# A minibinder sheet against a Vibrio TusC homolog

The target was a Vibrio homolog of TusC, a small bacterial protein of the sulfur relay that modifies tRNA. Its site combined a hydrophobic patch, formed by a helix and neighbouring strands, with exposed backbone and a polar rim. All structures and binding outcomes described here came from computation, not experiment.

Target sequence: MRLGFVFRSHPHTSAKGREGLDALLAASAYCEDIDVFFIGAGVTQLLPAQQPASILSRDYISAFKLLDLYEIDNIYTCQSSLNDYQINSDDLLIESCTLSQAEMVEKFQQCQKILTF

Starting binder sequence: PTFAERLLAEAEAGAAEAKANGLDFFINYNYDEDGELSTALIWYQDEDGTYYYYFFDLEEDEAEVLILPN

This is the structural model for those sequences.
């Protein structure tokens, strides 16, 4: 069974990204086939904290680095969304495979269940 | 119908039209323990090549659309 986790929320205006990361790490104990997607505002969840006073954002965002430890390697970012936010993929906290929209939808079609955050 | 339900019907119609025109589309539904629709993800490509991504949370009566160029 392949699970898709889609992160599309902005990290500072919604708790959904934190909830999604918690769910993703928990699911990794029971599912070997996980694809993680960042699209829309979700791509900003992978930016380093730029306001040091935001301790909660810092703790939450840095936890995405745990994905490698949990053997979650299928991490995809939407190139069109990165362009919209003027983000270079090299500046993100973790390595990902940047996909076109057509490639994103092809990956979505391989997932039996998709959860959105 | 709720706000999210009205937008869901619109998104479903858009996906159906994309399917009929041989364009890209995708529909995913998740249901709660009672069998009620809980969340949905619908995307489709229009004739101009633009992608529409609809994210639904029926429990929260929330719906968002993301529009990305091809």
């Amino acid at each position: 069974m392949r699970l898709g986790f889609v992160f599309r929320s902005h990290p500072h205006t919604s708790a959904k990204g934190r909830e999604g990361l918690d769910a993703l790490l928990a699911a990794s104990a029971y599912c070997e086939d996980i694809d993680v997607f960042f699209i829309g505002a979700g791509v900003t969840q992978l930016l380093p904290a730029q306001q040091p006073a935001s301790i909660l954002s810092r703790d939450y965002i840095s936890a995405f680095k745990l994905l490698d430890l949990y053997e979650i390697d299928n991490i995809y970012t939407c190139q069109s969304s990165l362009n919209d936010y003027q983000i270079n993929s090299d500046d993100l906290l973790i390595e990902s495979c940047t996909l076109s929209q057509a490639e994103m939808v092809e990956k979505f079609q391989q997932c039996q269940k998709i959860l959105t955050f | 119908p709720t706000f999210a339900e009205r937008l869901l019907a619109e998104a479903e119609a858009g996906a159906a039209e994309a399917k009929a025109n041989g364009l890209d589309f995708f529909i995913n539904y998740n249901y709660d323990e009672d069998g009620e629709l809980s969340t949905a993800l619908i995307w489709y490509q229009d004739e101009d090549g633009t992608y529409y991504y609809y994210f639904f949370d029926l429990e929260e009566d929330e719906a968002e659309v993301l529009i990305l160029p091809n």

The 70-residue binder faced the site with a four-stranded sheet. Each variant carried one or more swaps in the running best, initially the starting design, and was compared with it. Target residues are labelled as such below; all others belong to the binder.

## Strands 1 and 3 of the binder's sheet

Glutamine in place of Asn28 appeared to impair predicted binding severely. On strand 1, Asn28 had rested against target Ile114, whereas the variant could not be placed reliably. Glutamine keeps the amide but adds a methylene, so the position may have had little room for extra length.

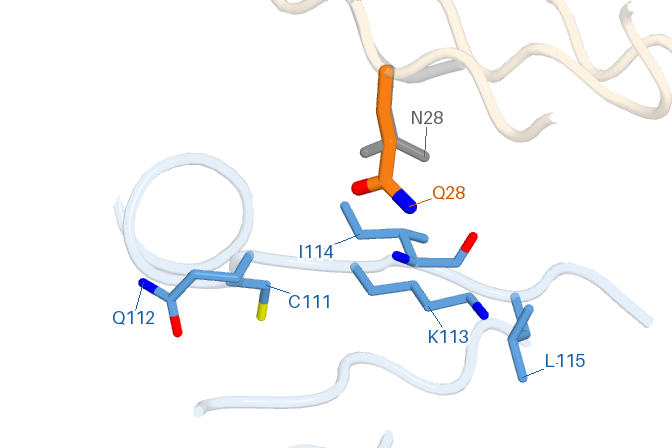
Glutamine (orange) in place of Asn28 (gray), overlaid on the earlier pose, with target residues including Lys113 and Ile114 in blue. Here and below, any dashes link polar atoms that lie close in one sampled model; the description keeps to bonds found in a majority of the models.

With glutamine in place of Tyr51, predicted binding was down against the running best. The strand 3 tyrosine had covered Gln101 and Val105 of the target helix, and no dependable pose emerged without it. A flexible amide probably made a poor substitute for its broad ring.

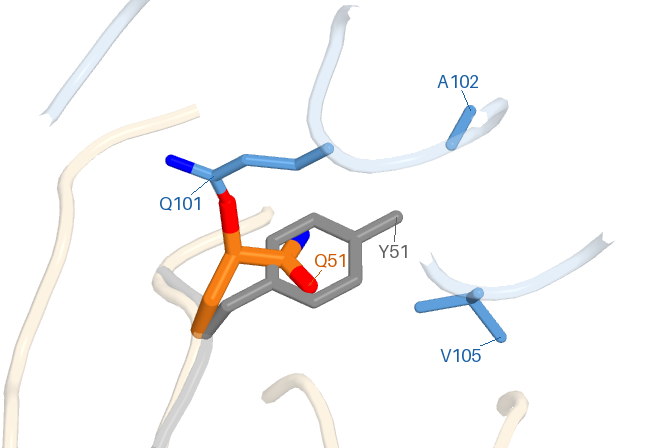
Glutamine in place of Tyr51, near target Gln101, Ala102 and Val105.

The complex bearing tyrosine in place of Phe25, leucine in place of Phe26 and lysine in place of Phe55 was predicted to be much looser, and its geometry was uncertain. Phe25 had only grazed target Gln109, but Phe26 had lain against target Phe108, Gln109 and Ile114, and Phe55 against target Arg8 and Thr116. Lost aromatic surface and a positive charge beside the arginine were both plausible causes, though neither was isolated.

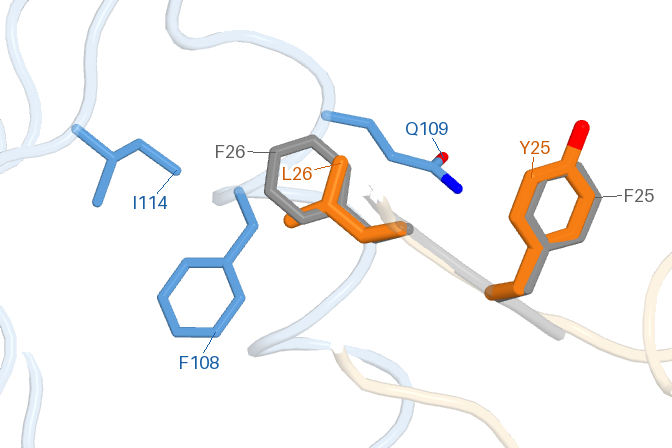
Leucine in place of Phe26 and tyrosine in place of Phe25, overlaid on the earlier pose by target Phe108, Gln109 and Ile114.

Giving the binder histidine in place of Tyr51 resulted in a large predicted loss of binding. No reliable pose remained to show contact with target Gln101 and Val105. As with glutamine, a smaller, more polar side chain seemed ill suited to this helix surface, even with a ring.

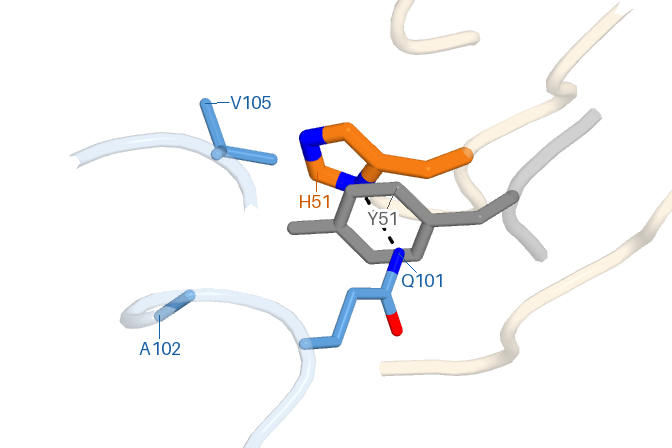
Histidine in place of Tyr51, beside target Gln101, Ala102 and Val105.

Tyrosine in place of Asn28 sharply lowered computed affinity and left the binder's placement unresolved. Both replacements were larger than asparagine, which suggested crowding near target Ile114.

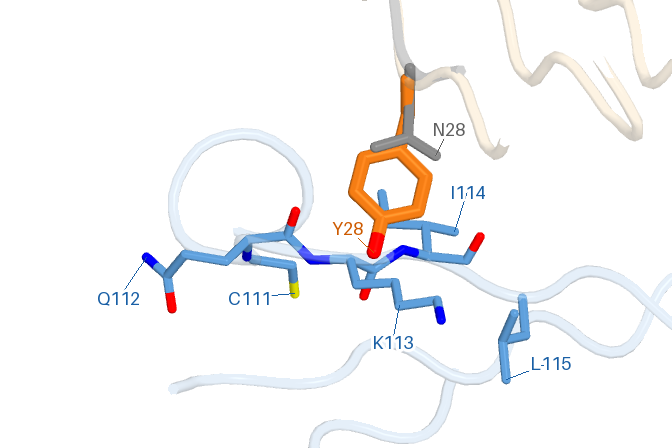
Tyrosine in place of Asn28, superimposed on the earlier pose along target Cys111 to Leu115.

With methionine in place of Phe55, the complex was predicted to form less readily, and no trustworthy pose was found. Methionine is hydrophobic but lacks the flat face that had met target Arg8 and Thr116, so shape may have mattered too.

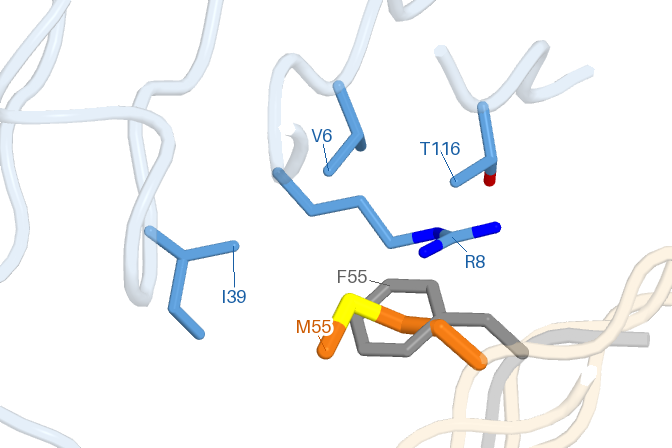
Methionine in place of Phe55, among target Val6, Arg8, Ile39 and Thr116.

## The binder's C-terminal edge

Serine in place of Pro69 appeared to have little effect on predicted binding. The loop proline had brushed target Ser80 and Gln101, while serine made a backbone hydrogen bond to target Ser80. At the rim, such a bond may merely have replaced one to water. The swap was not kept.

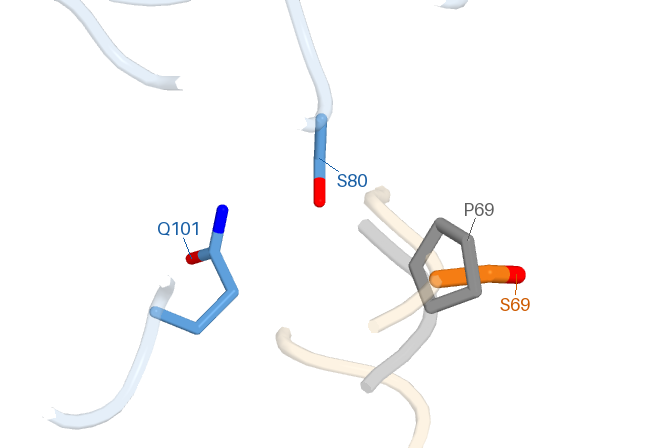
Serine in place of Pro69, near target Ser80 and Gln101.

Asparagine in place of Leu68 left predicted binding about level with the running best, which stood. Leucine had contacted target Ile39 and Gln101 from strand 4, while asparagine only skimmed target Ser80, Asp84 and Gln101. Changes elsewhere may have balanced out: Trp43 reached target Ile39 as Tyr53 left it, Tyr53 bonded to the backbone of target Gln101, and Glu62 lost its salt bridge to target Lys16.

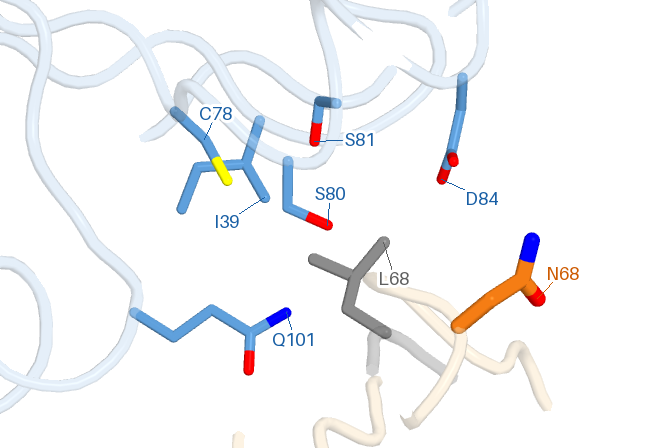
Asparagine in place of Leu68, with target Ile39, Ser80, Asp84 and Gln101.

The complex bearing tyrosine in place of Leu68 was predicted to be tighter, and this variant became the running best. Tyrosine lay against target Ser80 and Gln101 and hydrogen-bonded to target Ser81. A ring tipped with a hydroxyl plausibly suited this boundary between hydrophobic and polar surface. Tyr51 also reached target Ala102, although Asn28 and Leu41 drew away from target Ile114 and Glu62 from target Lys16.

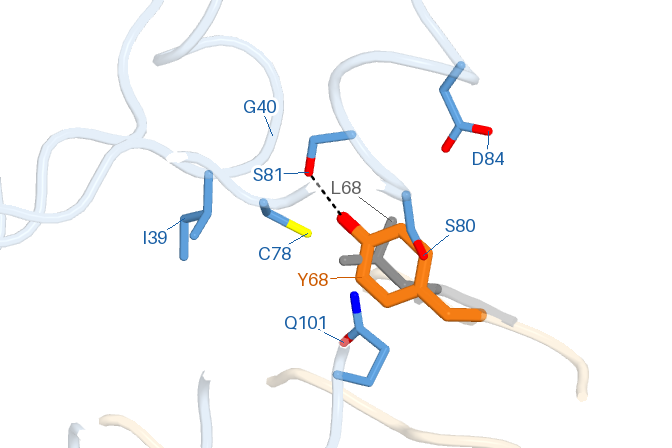
Tyrosine in place of Leu68, with target Ile39, Ser80, Ser81 and Gln101.

## The middle strands and their surroundings

Taking on glutamine in place of Phe55 brought a large predicted loss of binding, with no credible pose. In the running best, the ring had covered target Val6, Arg8 and Thr116. A polar amide probably could not replace that nonpolar packing.

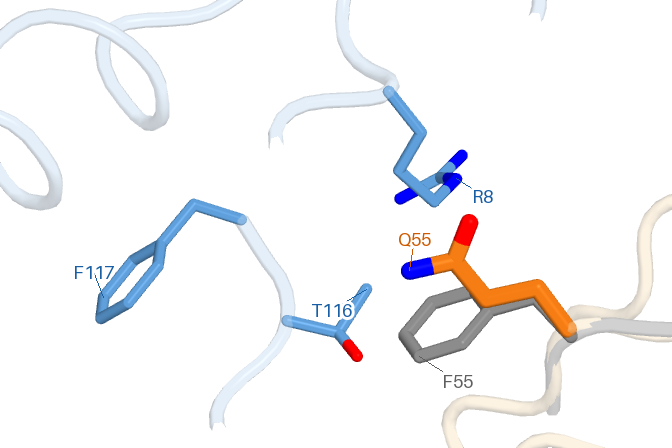
Glutamine in place of Phe55, overlaid on the earlier pose near target Arg8, Thr116 and Phe117.

Together, proline in place of Asp24, glutamate in place of Thr39 and isoleucine in place of Phe56 raised computed affinity, and all three were carried forward. Direct contacts explained little. Pro24 gave up the aspartate's faint contact with target Ala102 and Val105, Glu39 just reached target Leu115 and Thr116, and position 56 had no stable partner on the target before or after. However, Asn28 and Leu41 returned to target Ile114, and Asn28 bonded to its backbone. The benefit may have been indirect, and no single swap could be credited.

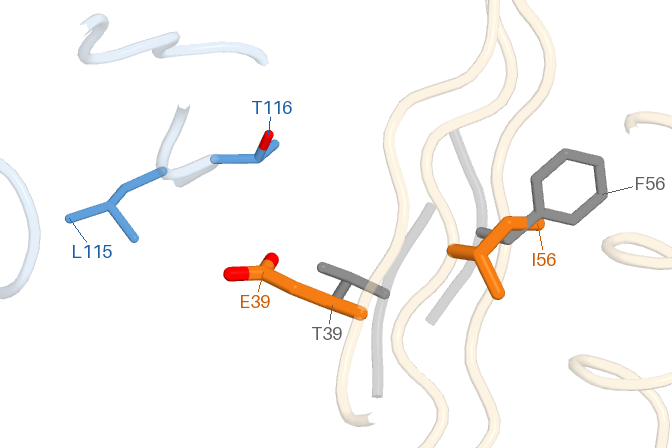
Glutamate in place of Thr39 and isoleucine in place of Phe56, with target Leu115 and Thr116.

With phenylalanine in place of both Leu41 and Tyr53, and glycine in place of Tyr68, the modelled complex was much looser and its arrangement doubtful. Leu41 had met target Phe108 and Ile114, Tyr53 had hydrogen-bonded to target Gln101, and Tyr68 to target Ser81 and the backbone of target Gly40. The swaps removed both hydroxyls and a ring while adding bulk at position 41, any of which could have contributed.

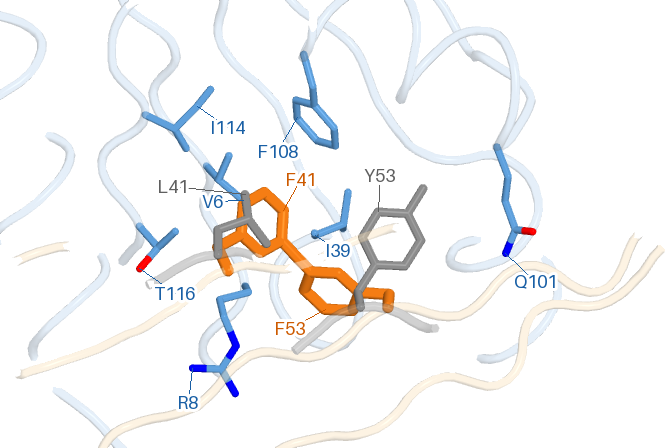
Phenylalanine in place of Leu41 and Tyr53, among target Ile39, Gln101, Phe108 and Ile114.

Giving the binder isoleucine in place of Leu41 produced essentially no predicted change, and the swap was not retained. This strand 2 position exchanged target Phe108 and Ile114 for target Thr116, while Tyr53 picked up target Val105. A similarly sized aliphatic residue seemed able to trade one set of contacts for another.

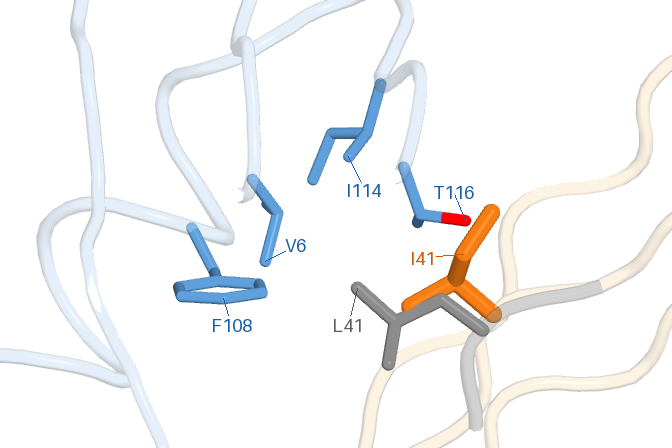
Isoleucine in place of Leu41, near target Val6, Phe108, Ile114 and Thr116.

Glutamine in place of Leu41, phenylalanine in place of Tyr51 and leucine in place of Tyr53 greatly lowered predicted affinity. Gln41 touched target Ile114 and Thr116 but no longer target Phe108, and Phe51 kept the tyrosine's partners while adding target Ala102. Leu53 held only target Ile39, losing target Phe108 and Gln101 along with the hydrogen bond. Thinner cover of the hydrophobic patch was a possible cause, but the swaps could not be separated.

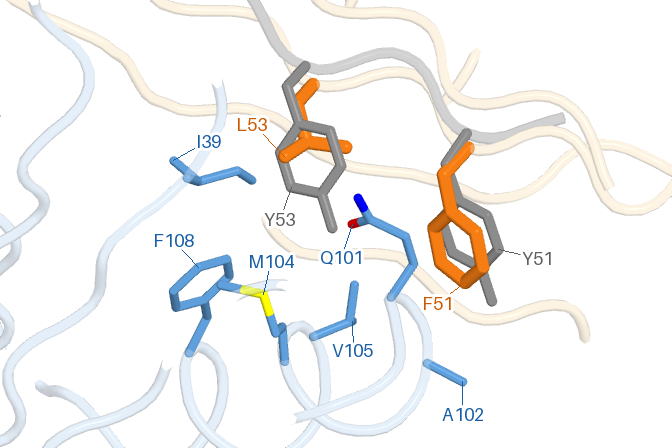
Leucine in place of Tyr53 and phenylalanine in place of Tyr51, with target Ile39, Gln101, Val105 and Phe108.

With asparagine in place of Phe55, glutamine in place of Glu64 and histidine in place of Tyr68, the complex was predicted to form far less readily. Asn55 hydrogen-bonded to target Arg8 but left target Val6 and Thr116, and Gln64 replaced a salt bridge to that arginine with a bond to its backbone. His68 bonded to target Asp84 and Gln101 instead of target Gly40 and Ser81. The binder also shifted, bringing Trp43 onto more of the target but taking Asn28 and Leu41 off target Ile114. The new hydrogen bonds apparently did not repay these losses.

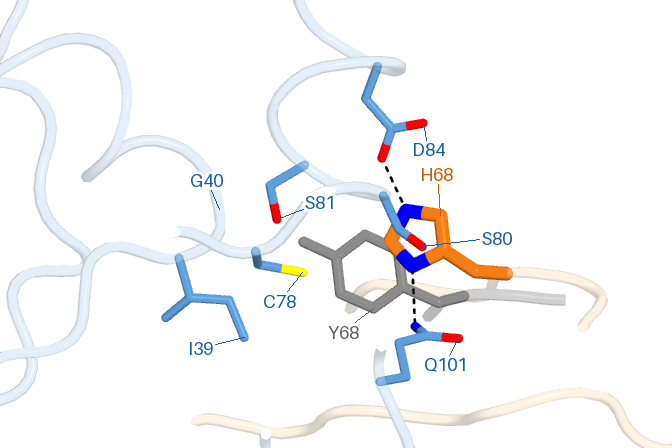
Histidine in place of Tyr68, near target Gly40, Ser80, Ser81, Asp84 and Gln101.

## The sheet opposite the target helix

Arginine in place of Tyr53 appeared to weaken predicted binding severely, leaving no convincing pose. The tyrosine had sat among target Ile39, Gln101 and Phe108 while hydrogen-bonding to the glutamine. Arginine can also donate hydrogen bonds, but its charge was probably costly in such nonpolar surroundings.

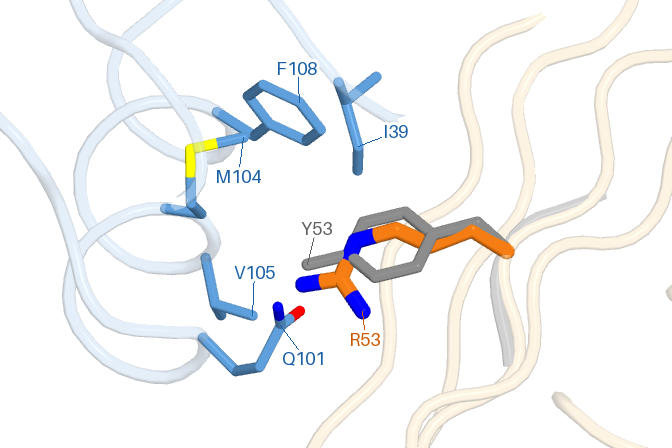
Arginine in place of Tyr53, superimposed on the earlier pose among target Ile39, Gln101 and Phe108.

With leucine in place of Trp43, methionine in place of Tyr53 and tyrosine in place of Leu66, predicted binding fell far below the running best. Leu43 preserved contact with target Val105 and Phe108, but Met53 retained only target Ile39. Position 66 moved from target Ile39 to target Gly40, and Tyr68 lost its hold on both. Either the missing Tyr53 or the disturbed strand 4 could have contributed, and no swap was isolated.

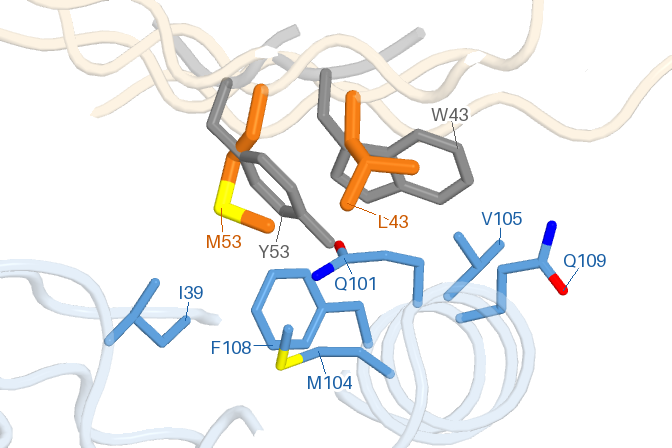
Methionine in place of Tyr53 and leucine in place of Trp43, with target Ile39, Gln101, Val105 and Phe108.

The complex bearing tyrosine in place of Phe26, threonine in place of Tyr51 and tryptophan in place of Phe55 was expected to be much looser. Tyr26 gained a hydrogen bond to the backbone of target Cys111 but left target Phe108, Thr51 scarcely reached target Gln101 and Val105, and Trp55 traded target Val6 for target Ile39. Leu41, Tyr53 and Leu66 also lost packing, suggesting that the combination fitted less closely across the sheet.

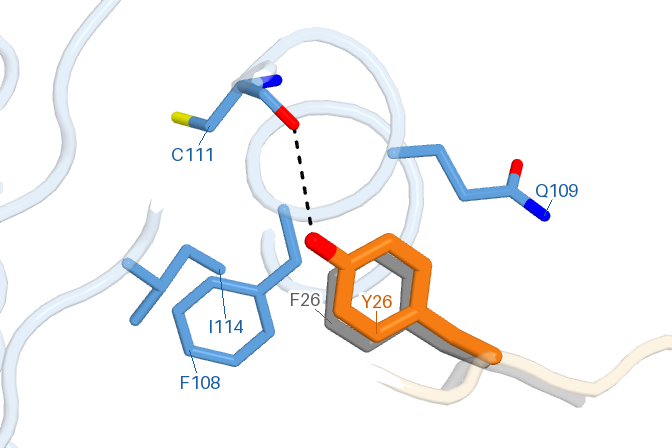
Tyrosine in place of Phe26, beside target Phe108, Gln109, Cys111 and Ile114.

Taking on valine in place of Trp43 brought a large predicted improvement, and the swap was kept. Valine stayed against target Phe108 but no longer reached target Val105, and Asp57 lost a salt bridge to target Lys16. The contacts did not explain the gain. Valine favors strands, and its compact side chain may have let the sheet settle more comfortably against the helix.

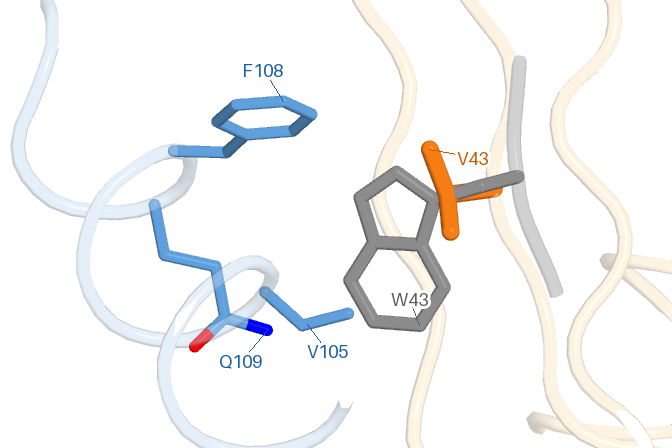
Valine in place of Trp43, near target Val105, Phe108 and Gln109.

## The interface as a whole

The overall best design carried Pro24, Glu39, Val43, Ile56 and Tyr68, and was predicted with a confident interface to bind far better than the start.

Final binder sequence: PTFAERLLAEAEAGAAEAKANGLPFFINYNYDEDGELSEALIVYQDEDGTYYYYFIDLEEDEAEVLIYPN

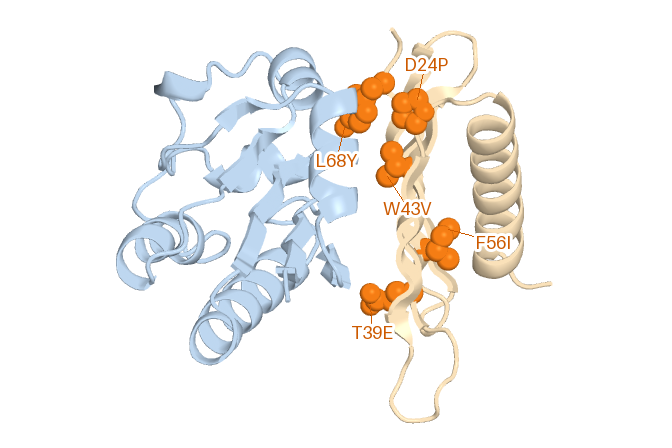
The final complex, with the target pale blue, the binder pale orange and side chains that differ from the start as orange spheres.

The predictions favored hydrophobic cover of target Phe108 and Ile114, supplied by Phe26, a medium aliphatic residue at position 41 and a compact valine at 43. Alongside, the short amides of Asn28 and Asn30 bonded to the backbone of target Ile114. Tyrosine was preferred at 51 against the helix, at 53 between target Ile39, Gln101 and Phe108, and at 68, where it reached target Ser81. Phe55 covered target Val6, Arg8 and Thr116. Leu66 met target Ile39, and Glu62 and Glu64 paired with target Lys16 and Arg8 respectively, although these three were never changed alone.

The predictions disfavored larger residues at 28, smaller polar ones at 51, arginine at 53, and flexible or polar replacements for the ring at 55. They gave little reason to trade close packing for extra hydrogen bonds.